Mutating a nanobody against a phage tail assembly protein

The target was a phage tail assembly protein from Roseovarius sp. HI0049.

Target sequence: MTKLKLEVPISHGGRTIRAVRIRRIPNRYIPKLCRAAEGDAFGFAEVAVALMTRLPEEVVGEFDAADFKRLALMLDRAIPKKLTTR

Starting nanobody, numbered sequentially rather than by an antibody scheme: QVQLQESGGGLVQAGGSLRLSCAASGTTISTIYSGWYRQAPGKERELVASIFTSRLTVYADSVKGRFTISRDNAKNTVYLQMNSLKPEDTAVYYCAVADIRSGRSSGGRYYWGQGTQVTVSS

Predicted structure:
């Protein structure tokens, strides 16, 4: 289990988030990833990072740009290997 | 500053194959999105294939089973292998990458190459 410390902590629900856990995305989310991929790159990144960190998309949307980019670069290892357009 | 250099276009007979390359400089293409688009005369630019990270690929219905997008992170290059080419594939092909700037879905920008002509004769 990997933790990533945020350079810029964010607030959600009256709590401060200072670090996030990096987890593999379960196969049951393949349809959601495929639907996001039909949109644009930025929408896909937000959905995928939210699934990888087990955080709501609106929380992921609040991350500092540098923190989000670091998380997005980790997606390659979190996304199911059998993922296709379907 | 991101710059994209496309290559591999040309004239090929129907049924033939071409491999397009797009080399990126100024940033790593380990950005989460790379794609190939094409524009035929009198038509709007359309998505041909995209790759999210190194694993998720999306293809236009018209090219599924014939085209394959891939990338080589060591060479900072994205490829489009085009097999079983048809005259309808004739177009200028453009590569694009996305620069992710925030966690908001509309953040960042796309960078485009200059285009490479692909012509498929009968």
């Amino acid at each position: 289990m990997t933790k990533l410390k945020l350079e810029v902590p964010i607030s959600h629900g009256g709590r401060t988030i200072r670090a996030v856990r990096i987890r593999r995305i379960p196969n049951r989310y393949i349809p959601k990833l495929c639907r996001a991929a039909e949109g644009d790159a930025f929408g896909f990144a937000e959905v995928a990072v939210a699934l990888m960190t087990r955080l709501p998309e609106e929380v992921v949307g609040e991350f500092d740009a540098a923190d989000f980019k670091r998380l997005a670069l980790m997606l390659d290892r979190a996304i199911p290997k059998k993922l296709t357009t379907r | 500053q991101v710059q994209l250099q496309e290559s591999g276009g040309g004239l090929v007979q129907a049924g033939g194959s071409l491999r397009l390359s797009c080399a990126a400089s100024g940033t790593t293409i380990s950005t989460i999105y790379s794609g190939w688009y094409r524009q035929a005369p009198g038509k709007e630019r359309e998505l041909v294939a995209s790759i999210f990270t190194s694993r998720l690929t999306v293809y236009a219905d018209s090219v599924k089973g014939r085209f394959t997008i891939s990338r080589d992170n060591a060479k900072n290059t994205v490829y489009l292998q085009m097999n079983s080419l048809k005259p309808e594939d004739t177009a200028v092909y453009y590569c694009a990458v996305a620069d992710i700037r925030s966690g908001r879905s509309s953040g960042g920008r796309y960078y485009w190459g200059q285009g490479t002509q692909v012509t498929v004769s009968s």

All structures and outcomes here were computed, and none was measured in a lab.

The first variant gave the binder R55T and Y110F, and it was predicted to bind far worse than the starting baseline. In CDR2, Arg55 had formed a salt bridge with target Asp76, hydrogen-bonded to its backbone and leaned on target Ile79. In CDR3, Tyr110 had rested against target Ala41 and Phe42, hydrogen-bonding to the Ala41 backbone. The variant could not be placed reliably, and neither mutation could be blamed alone. Both were dropped.

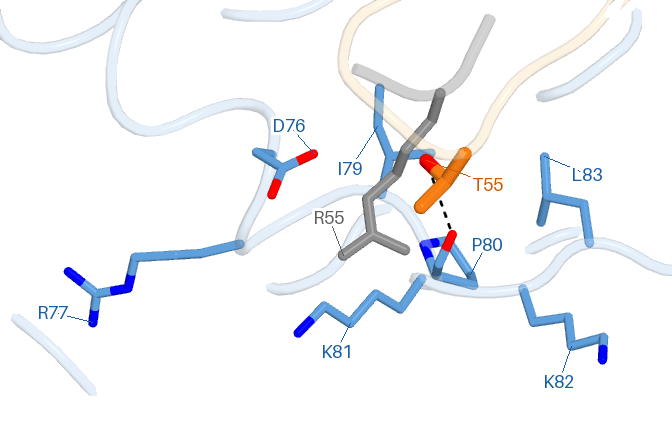
R55T, with the old side chain in gray, the new one in orange and target residues including Asp76, Ile79 and Leu83 in blue. Dashes in these pictures mark polar contacts in a single prediction; some don't hold up in repeat predictions, and the text doesn't count them.

When L56V and G103R were introduced, the modelled complex was tighter. In CDR2, the smaller Val56 kept leucine's contacts with target Phe44 and Leu83 but let go of Ala37. In CDR3, Gly103 had only grazed target Glu46 and Phe68, whereas Arg103 lay against Glu46 and hydrogen-bonded to it through its own backbone. Binder Asp99 also gained a salt bridge with target Lys69. A positive charge beside Glu46 plausibly helped, though this variant could not separate the mutations. Both entered the baseline.

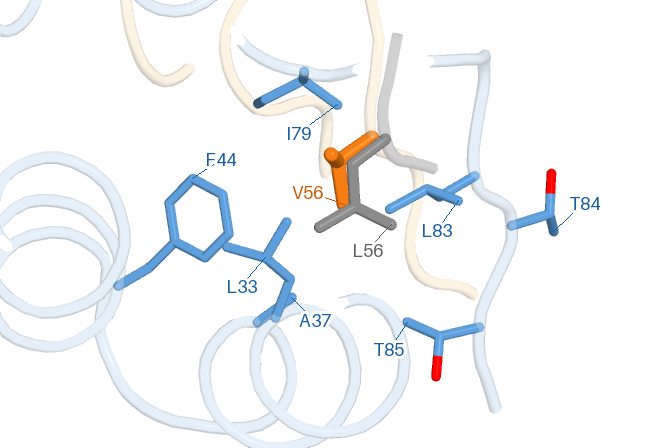
L56V among target residues including Ala37, Phe44 and Leu83.

In silico, R55I lowered affinity for the target. The baseline's Arg55 touched target Asp76, Ile79 and Lys82, hydrogen-bonded to the Asp76 backbone and paired its main chain with that of Leu83. Ile55 merely rested against Ile79 and Lys81, and binder Asp99 lost its salt bridge. A branched hydrocarbon apparently could not replace arginine's long reach and polar tip, and the baseline stood.

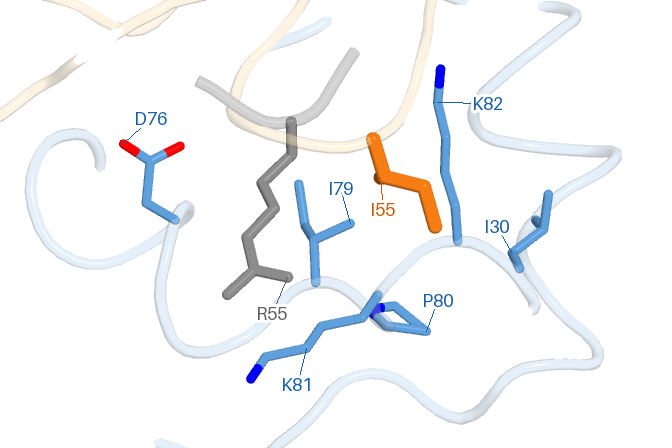
R55I near target Asp76, Ile79, Lys81 and Lys82.

Our model estimated that R55F diminished binding. Phe55 met only target Lys81 and kept none of arginine's hydrogen bonds. In CDR3, Arg104 gained a salt bridge with target Asp40, while Arg103 lost its hydrogen bond to target Glu46. Aromatic bulk also seemed a poor substitute at position 55, so arginine stayed.

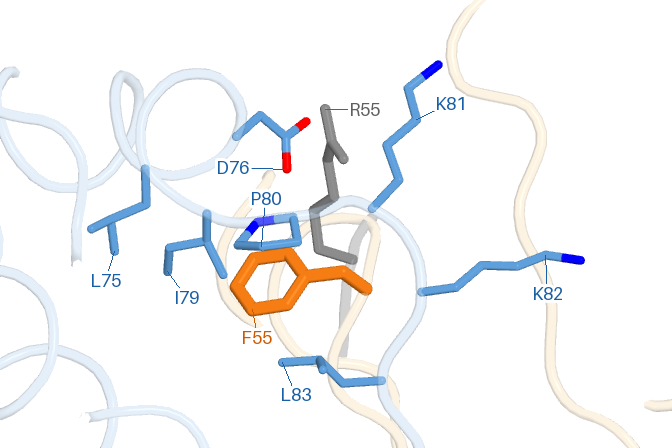
R55F near target Asp76, Ile79, Lys81 and Leu83.

Given G108I, the binder was expected to bind far worse. Gly108 in CDR3 had only brushed target Phe42. Isoleucine made fuller contact with that residue, but binder Ile32, Ile100 and Arg101 parted from target Leu73, Ala41 and Ala65, respectively. Glycine takes little room and permits unusual backbone angles, either of which the loop may have needed. The mutation was dropped.

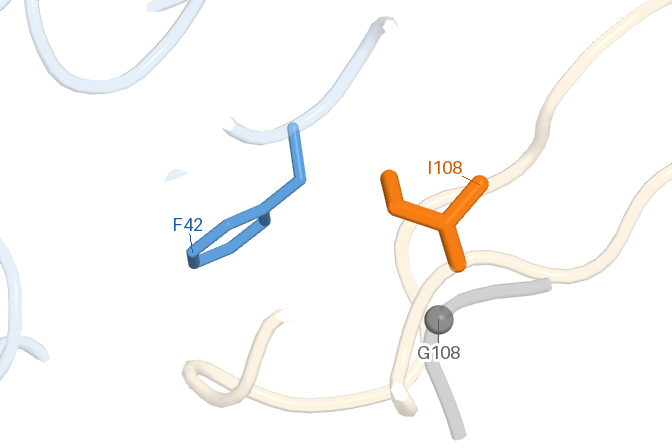
G108I beside target Phe42.

When I100Y was introduced, the predicted complex was far tighter. Ile100 in CDR3 had sat against target Ala41, Phe42 and Phe68, whereas Tyr100 reached Ala72 and Leu73 on a target helix. Binder Arg101 now met Phe42, and in CDR1 Thr31 gained Leu73 as Ile32 lost Ala72 and Leu73. The broad ring probably suited this hydrophobic patch, and the rearranged contacts around it may have contributed. I100Y joined the baseline.

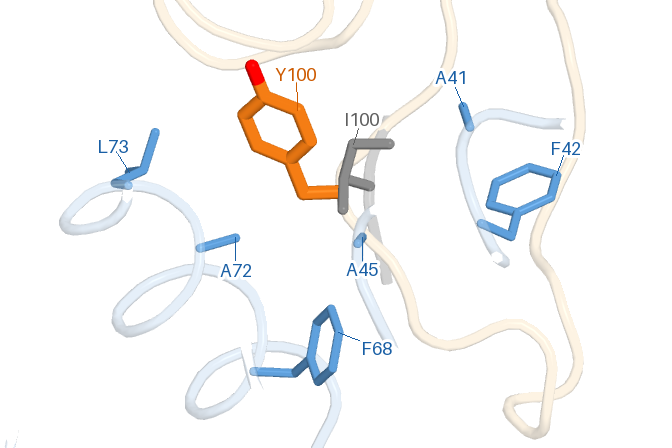
I100Y among target residues including Phe42, Phe68, Ala72 and Leu73.

In silico, R55K together with R103T sharply lowered affinity. In the new baseline, Arg55 hydrogen-bonded to the backbones of target Asp76 and Ile79. Arg103 lay over target Phe42 and Gly43 and formed salt bridges with target Glu46 and Glu57, which an uncharged threonine could not do. No dependable binding arrangement emerged, the two effects could not be separated, and neither mutation was kept.

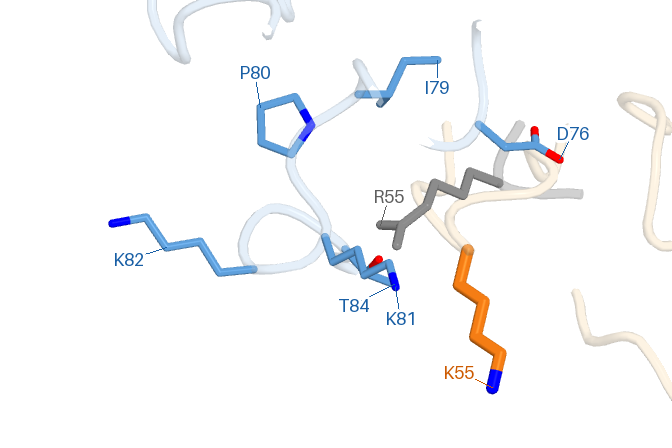
R55K near target Asp76, Ile79, Lys82 and Thr84.

Our model estimated that S54I greatly diminished binding. Ser54 in CDR2 had hydrogen-bonded to target Asp76 through both its backbone and its hydroxyl. Ile54 kept the backbone bond but set a hydrocarbon against the acidic residue, probably leaving its charge less well satisfied. Binder Tyr100 also moved off target Leu73 toward Phe42, Ala45 and Phe68. Serine was retained.

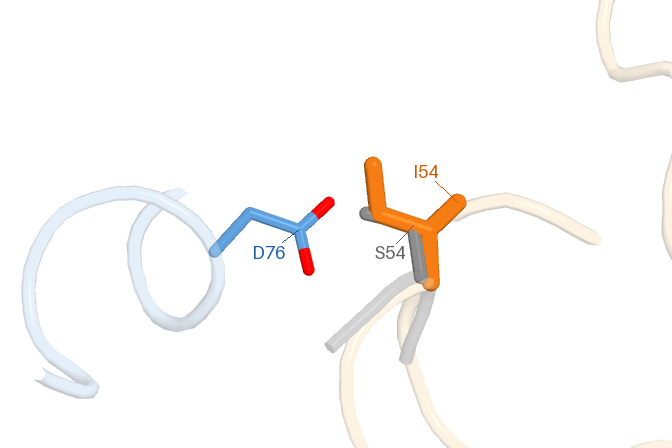
S54I beside target Asp76.

Given R55K alone, the binder was predicted to bind far worse. Arginine's hydrogen bonds around target Asp76 and Ile79 gave way to a complex too uncertain to interpret. Because lysine preserved the positive charge, charge alone seemed insufficient. Arginine's flat guanidinium group can donate hydrogen bonds to neighbouring backbone carbonyls in a geometry that lysine, like the earlier replacements, likely could not match. Arg55 remained.

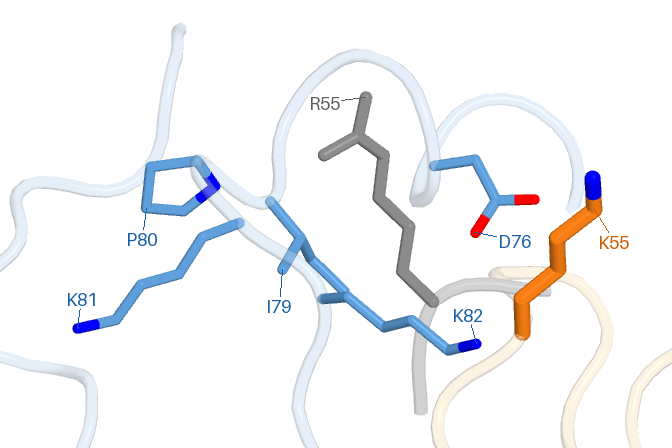
R55K, with the variant laid onto the earlier design's pose, near target Asp76, Ile79 and Lys82.

When R103G was introduced, the modelled complex was far weaker. Returning to glycine removed the salt bridges with target Glu46 and Glu57 and left the position without a lasting contact. Binder Tyr100 also slipped from target Leu73 toward Ala41, Ala45 and Phe68. This reversal isolated the value of Arg103 in the current baseline, where it stayed, but left the contribution of L56V unknown.

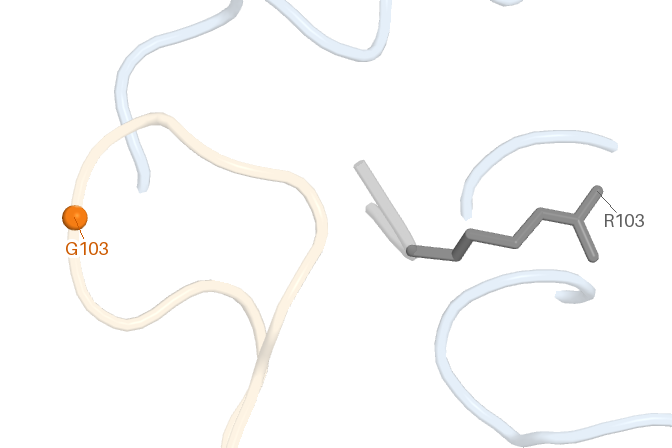
R103G, with the old binder laid onto the new pose and no target residue near enough to be drawn.

In silico, R101S with R104K lowered affinity. In CDR3, Arg101 had leaned on target Phe42, while Ser101 met target Lys69 instead. Arg104 had formed a salt bridge with target Glu46 and touched Glu58 and Gly61, but Lys104 only skimmed Phe42. Losing hold of this acidic patch was a plausible cause, although either mutation could have been responsible. The baseline kept both arginines.

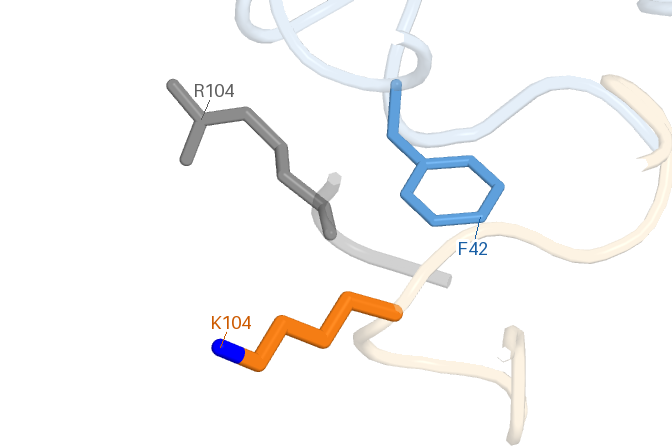
R104K beside target Phe42, with the old binder laid onto the new pose.

Our model estimated that T31A strongly diminished binding. Both Thr31 and Ala31 in CDR1 touched target Leu73, so the local contacts did not explain the size of the loss. Farther off, binder Asp99, Tyr100 and Arg103 lost contacts with target Lys69, Leu73 and Phe42, respectively. Threonine may have helped to position CDR3, and it stayed in the baseline.

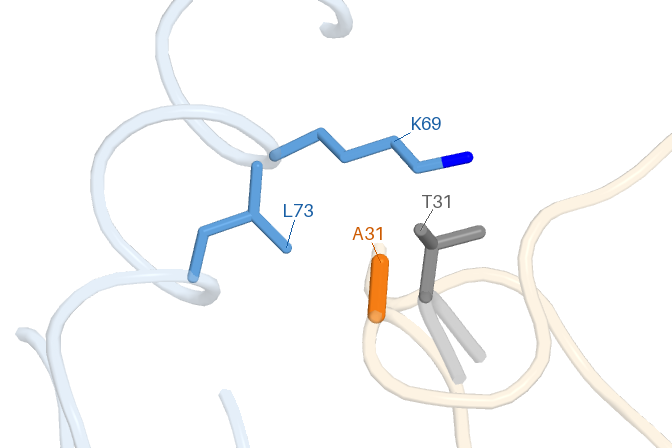
T31A near target Lys69 and Leu73.

Given R103Y, the binder was expected to bind far worse. Arg103 had covered target Phe42 and Gly43 while pairing with Glu46 and Glu57, but the tyrosine variant found no trustworthy placement. Together with the glycine result, this suggested that the position needed a positive charge able to reach the glutamates, and that bulk alone would not serve. The baseline was unchanged.

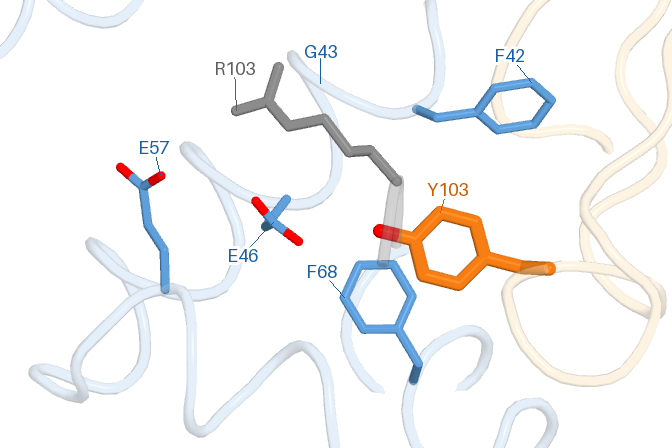
R103Y, with the variant laid onto the earlier design's pose, near target Phe42, Glu46 and Glu57.

When T57L was introduced, the computed complex was tighter. Thr57 in CDR2 had paired its main chain with Leu83 and Thr85 of a target strand and hydrogen-bonded to target Thr84. Leu57 preserved the pairing, gave up the Thr84 bond and lay against target Lys82, while binder Tyr110 picked up a contact with target Ala41. Lysine has a long hydrocarbon stem, and leucine's contact there may have outweighed the lost hydrogen bond. T57L entered the baseline.

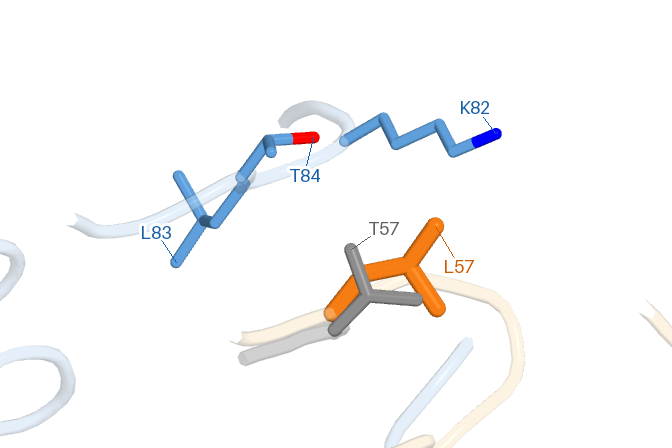
T57L alongside target Lys82, Leu83 and Thr84.

In silico, Y59R sharply lowered affinity. Tyr59 in CDR2 had rested on target Thr84, whereas Arg59 found no consistent partner. The binder shifted on the target, and although its Arg55 gained a salt bridge with target Asp76, its Phe52 left target Ala37 and Ala41. The ring may have steadied CDR2 along the strand in a way that a flexible, charged chain could not. Tyrosine was kept.

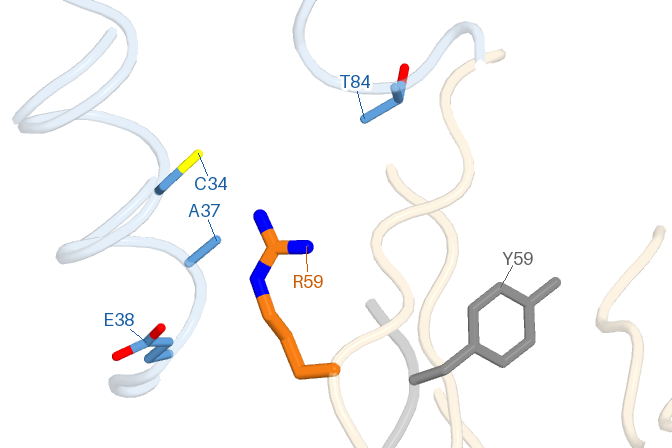
Y59R near target Cys34, Ala37, Glu38 and Thr84.

Our model estimated that Y100N with Y110K greatly diminished binding. The small, polar Asn100 still touched target Ala72 but exchanged Leu73 for Lys69. Lys110 kept neither tyrosine's hydrogen bond to the target Ala41 backbone nor its contacts with Ala41 and Phe42. Removing two rings from hydrophobic surfaces probably accounted for the loss, though each one's share was unknown. Neither mutation was carried forward.

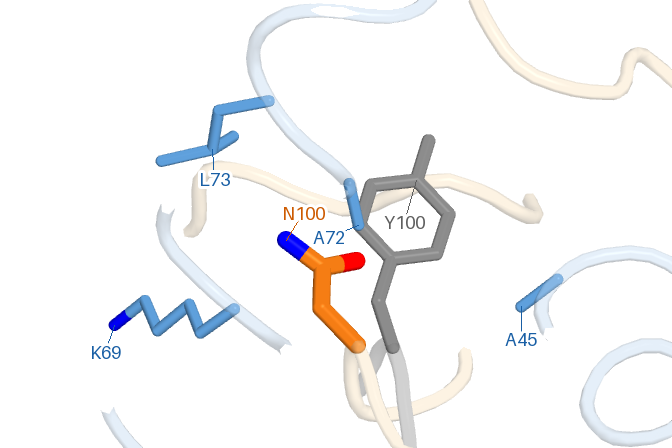
Y100N among target Ala45, Lys69, Ala72 and Leu73.

Given R104S, the binder was predicted to bind far worse. In this baseline, Arg104 touched target Gly61 and formed a salt bridge with Glu62. The short, neutral Ser104 made no persistent contact, and binder Thr31 and Arg55 lost their main-chain hydrogen bonds to target Lys69 and Asp76. Since Arg104 had earlier paired with Glu46, its value seemed to lie in reaching the acidic patch rather than one fixed partner. It was retained.

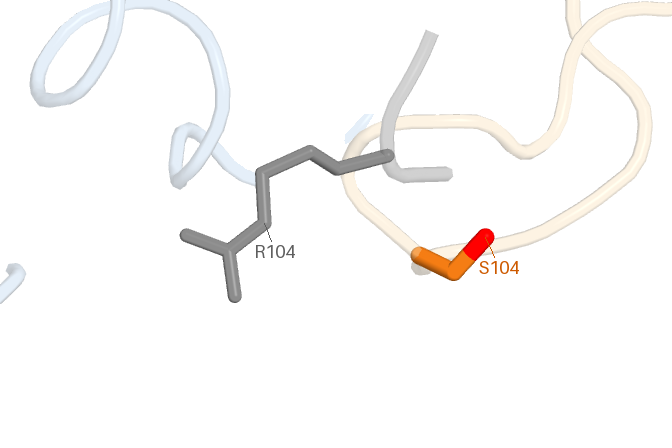
R104S, with the old binder laid onto the new pose and no target residue near enough to be drawn.

When G108V was introduced, the modelled complex was far weaker. Valine pressed on target Phe42, which glycine had hardly reached, but the binder shifted. Its Thr31 and Arg55 again lost main-chain hydrogen bonds, and its Val58 left target Ala37. As with isoleucine, a branched side chain here apparently added one contact at the expense of the surrounding fit. Gly108 stayed.

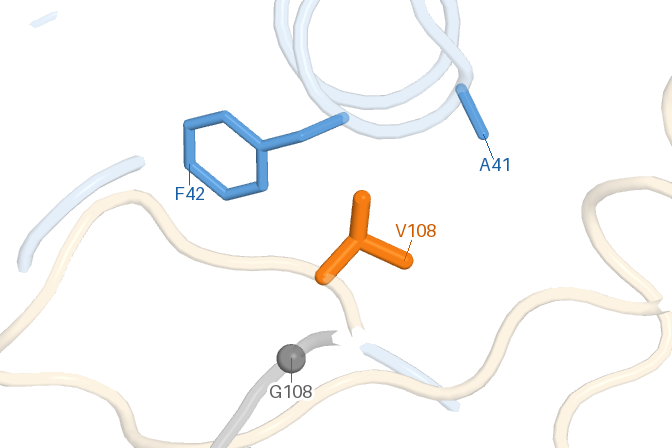
G108V near target Ala41 and Phe42.

The best design overall carried L56V, T57L, I100Y and G103R. It was predicted to bind far better than the starting nanobody, and its interface was modelled with confidence.

Final sequence: QVQLQESGGGLVQAGGSLRLSCAASGTTISTIYSGWYRQAPGKERELVASIFTSRVLVYADSVKGRFTISRDNAKNTVYLQMNSLKPEDTAVYYCAVADYRSRRSSGGRYYWGQGTQVTVSS

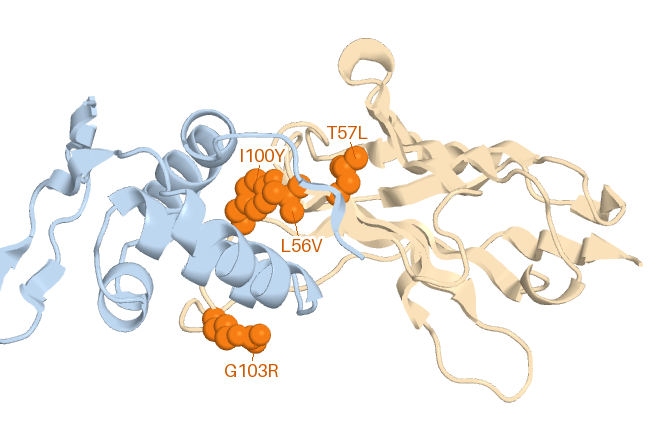
The whole final complex, with the target in pale blue, the binder in pale orange and the side chains that differ from the start as orange spheres.

The predictions favored a binder whose CDR2 held target Asp76 and the nearby strand. That called for a small hydrogen-bonding serine at position 54, arginine at 55 to reach the target backbone, leucine at 57 against target Lys82 with the main-chain pairing intact, and a tyrosine ring at 59 over target Thr84. Binder Phe52 and Val56 covered the hydrophobic surface around target Phe44, though neither was tested alone.

In CDR3, the predictions favored tyrosine at 100 against target Ala72 and Leu73, with Thr31 of CDR1 beside it, and long, positive arginines at 103 and 104 facing the acidic residues around target Glu46 and Glu62. Binder Arg101 and Tyr110 lay on target Phe42 and looked worth keeping, although they were only changed alongside other positions. The models argued against replacing Arg55, even with lysine, placing a hydrophobic side chain at 54, removing the charge at 103 or 104, trimming Thr31, trading the interface tyrosines for charged or small polar residues, and putting a branched side chain in place of Gly108.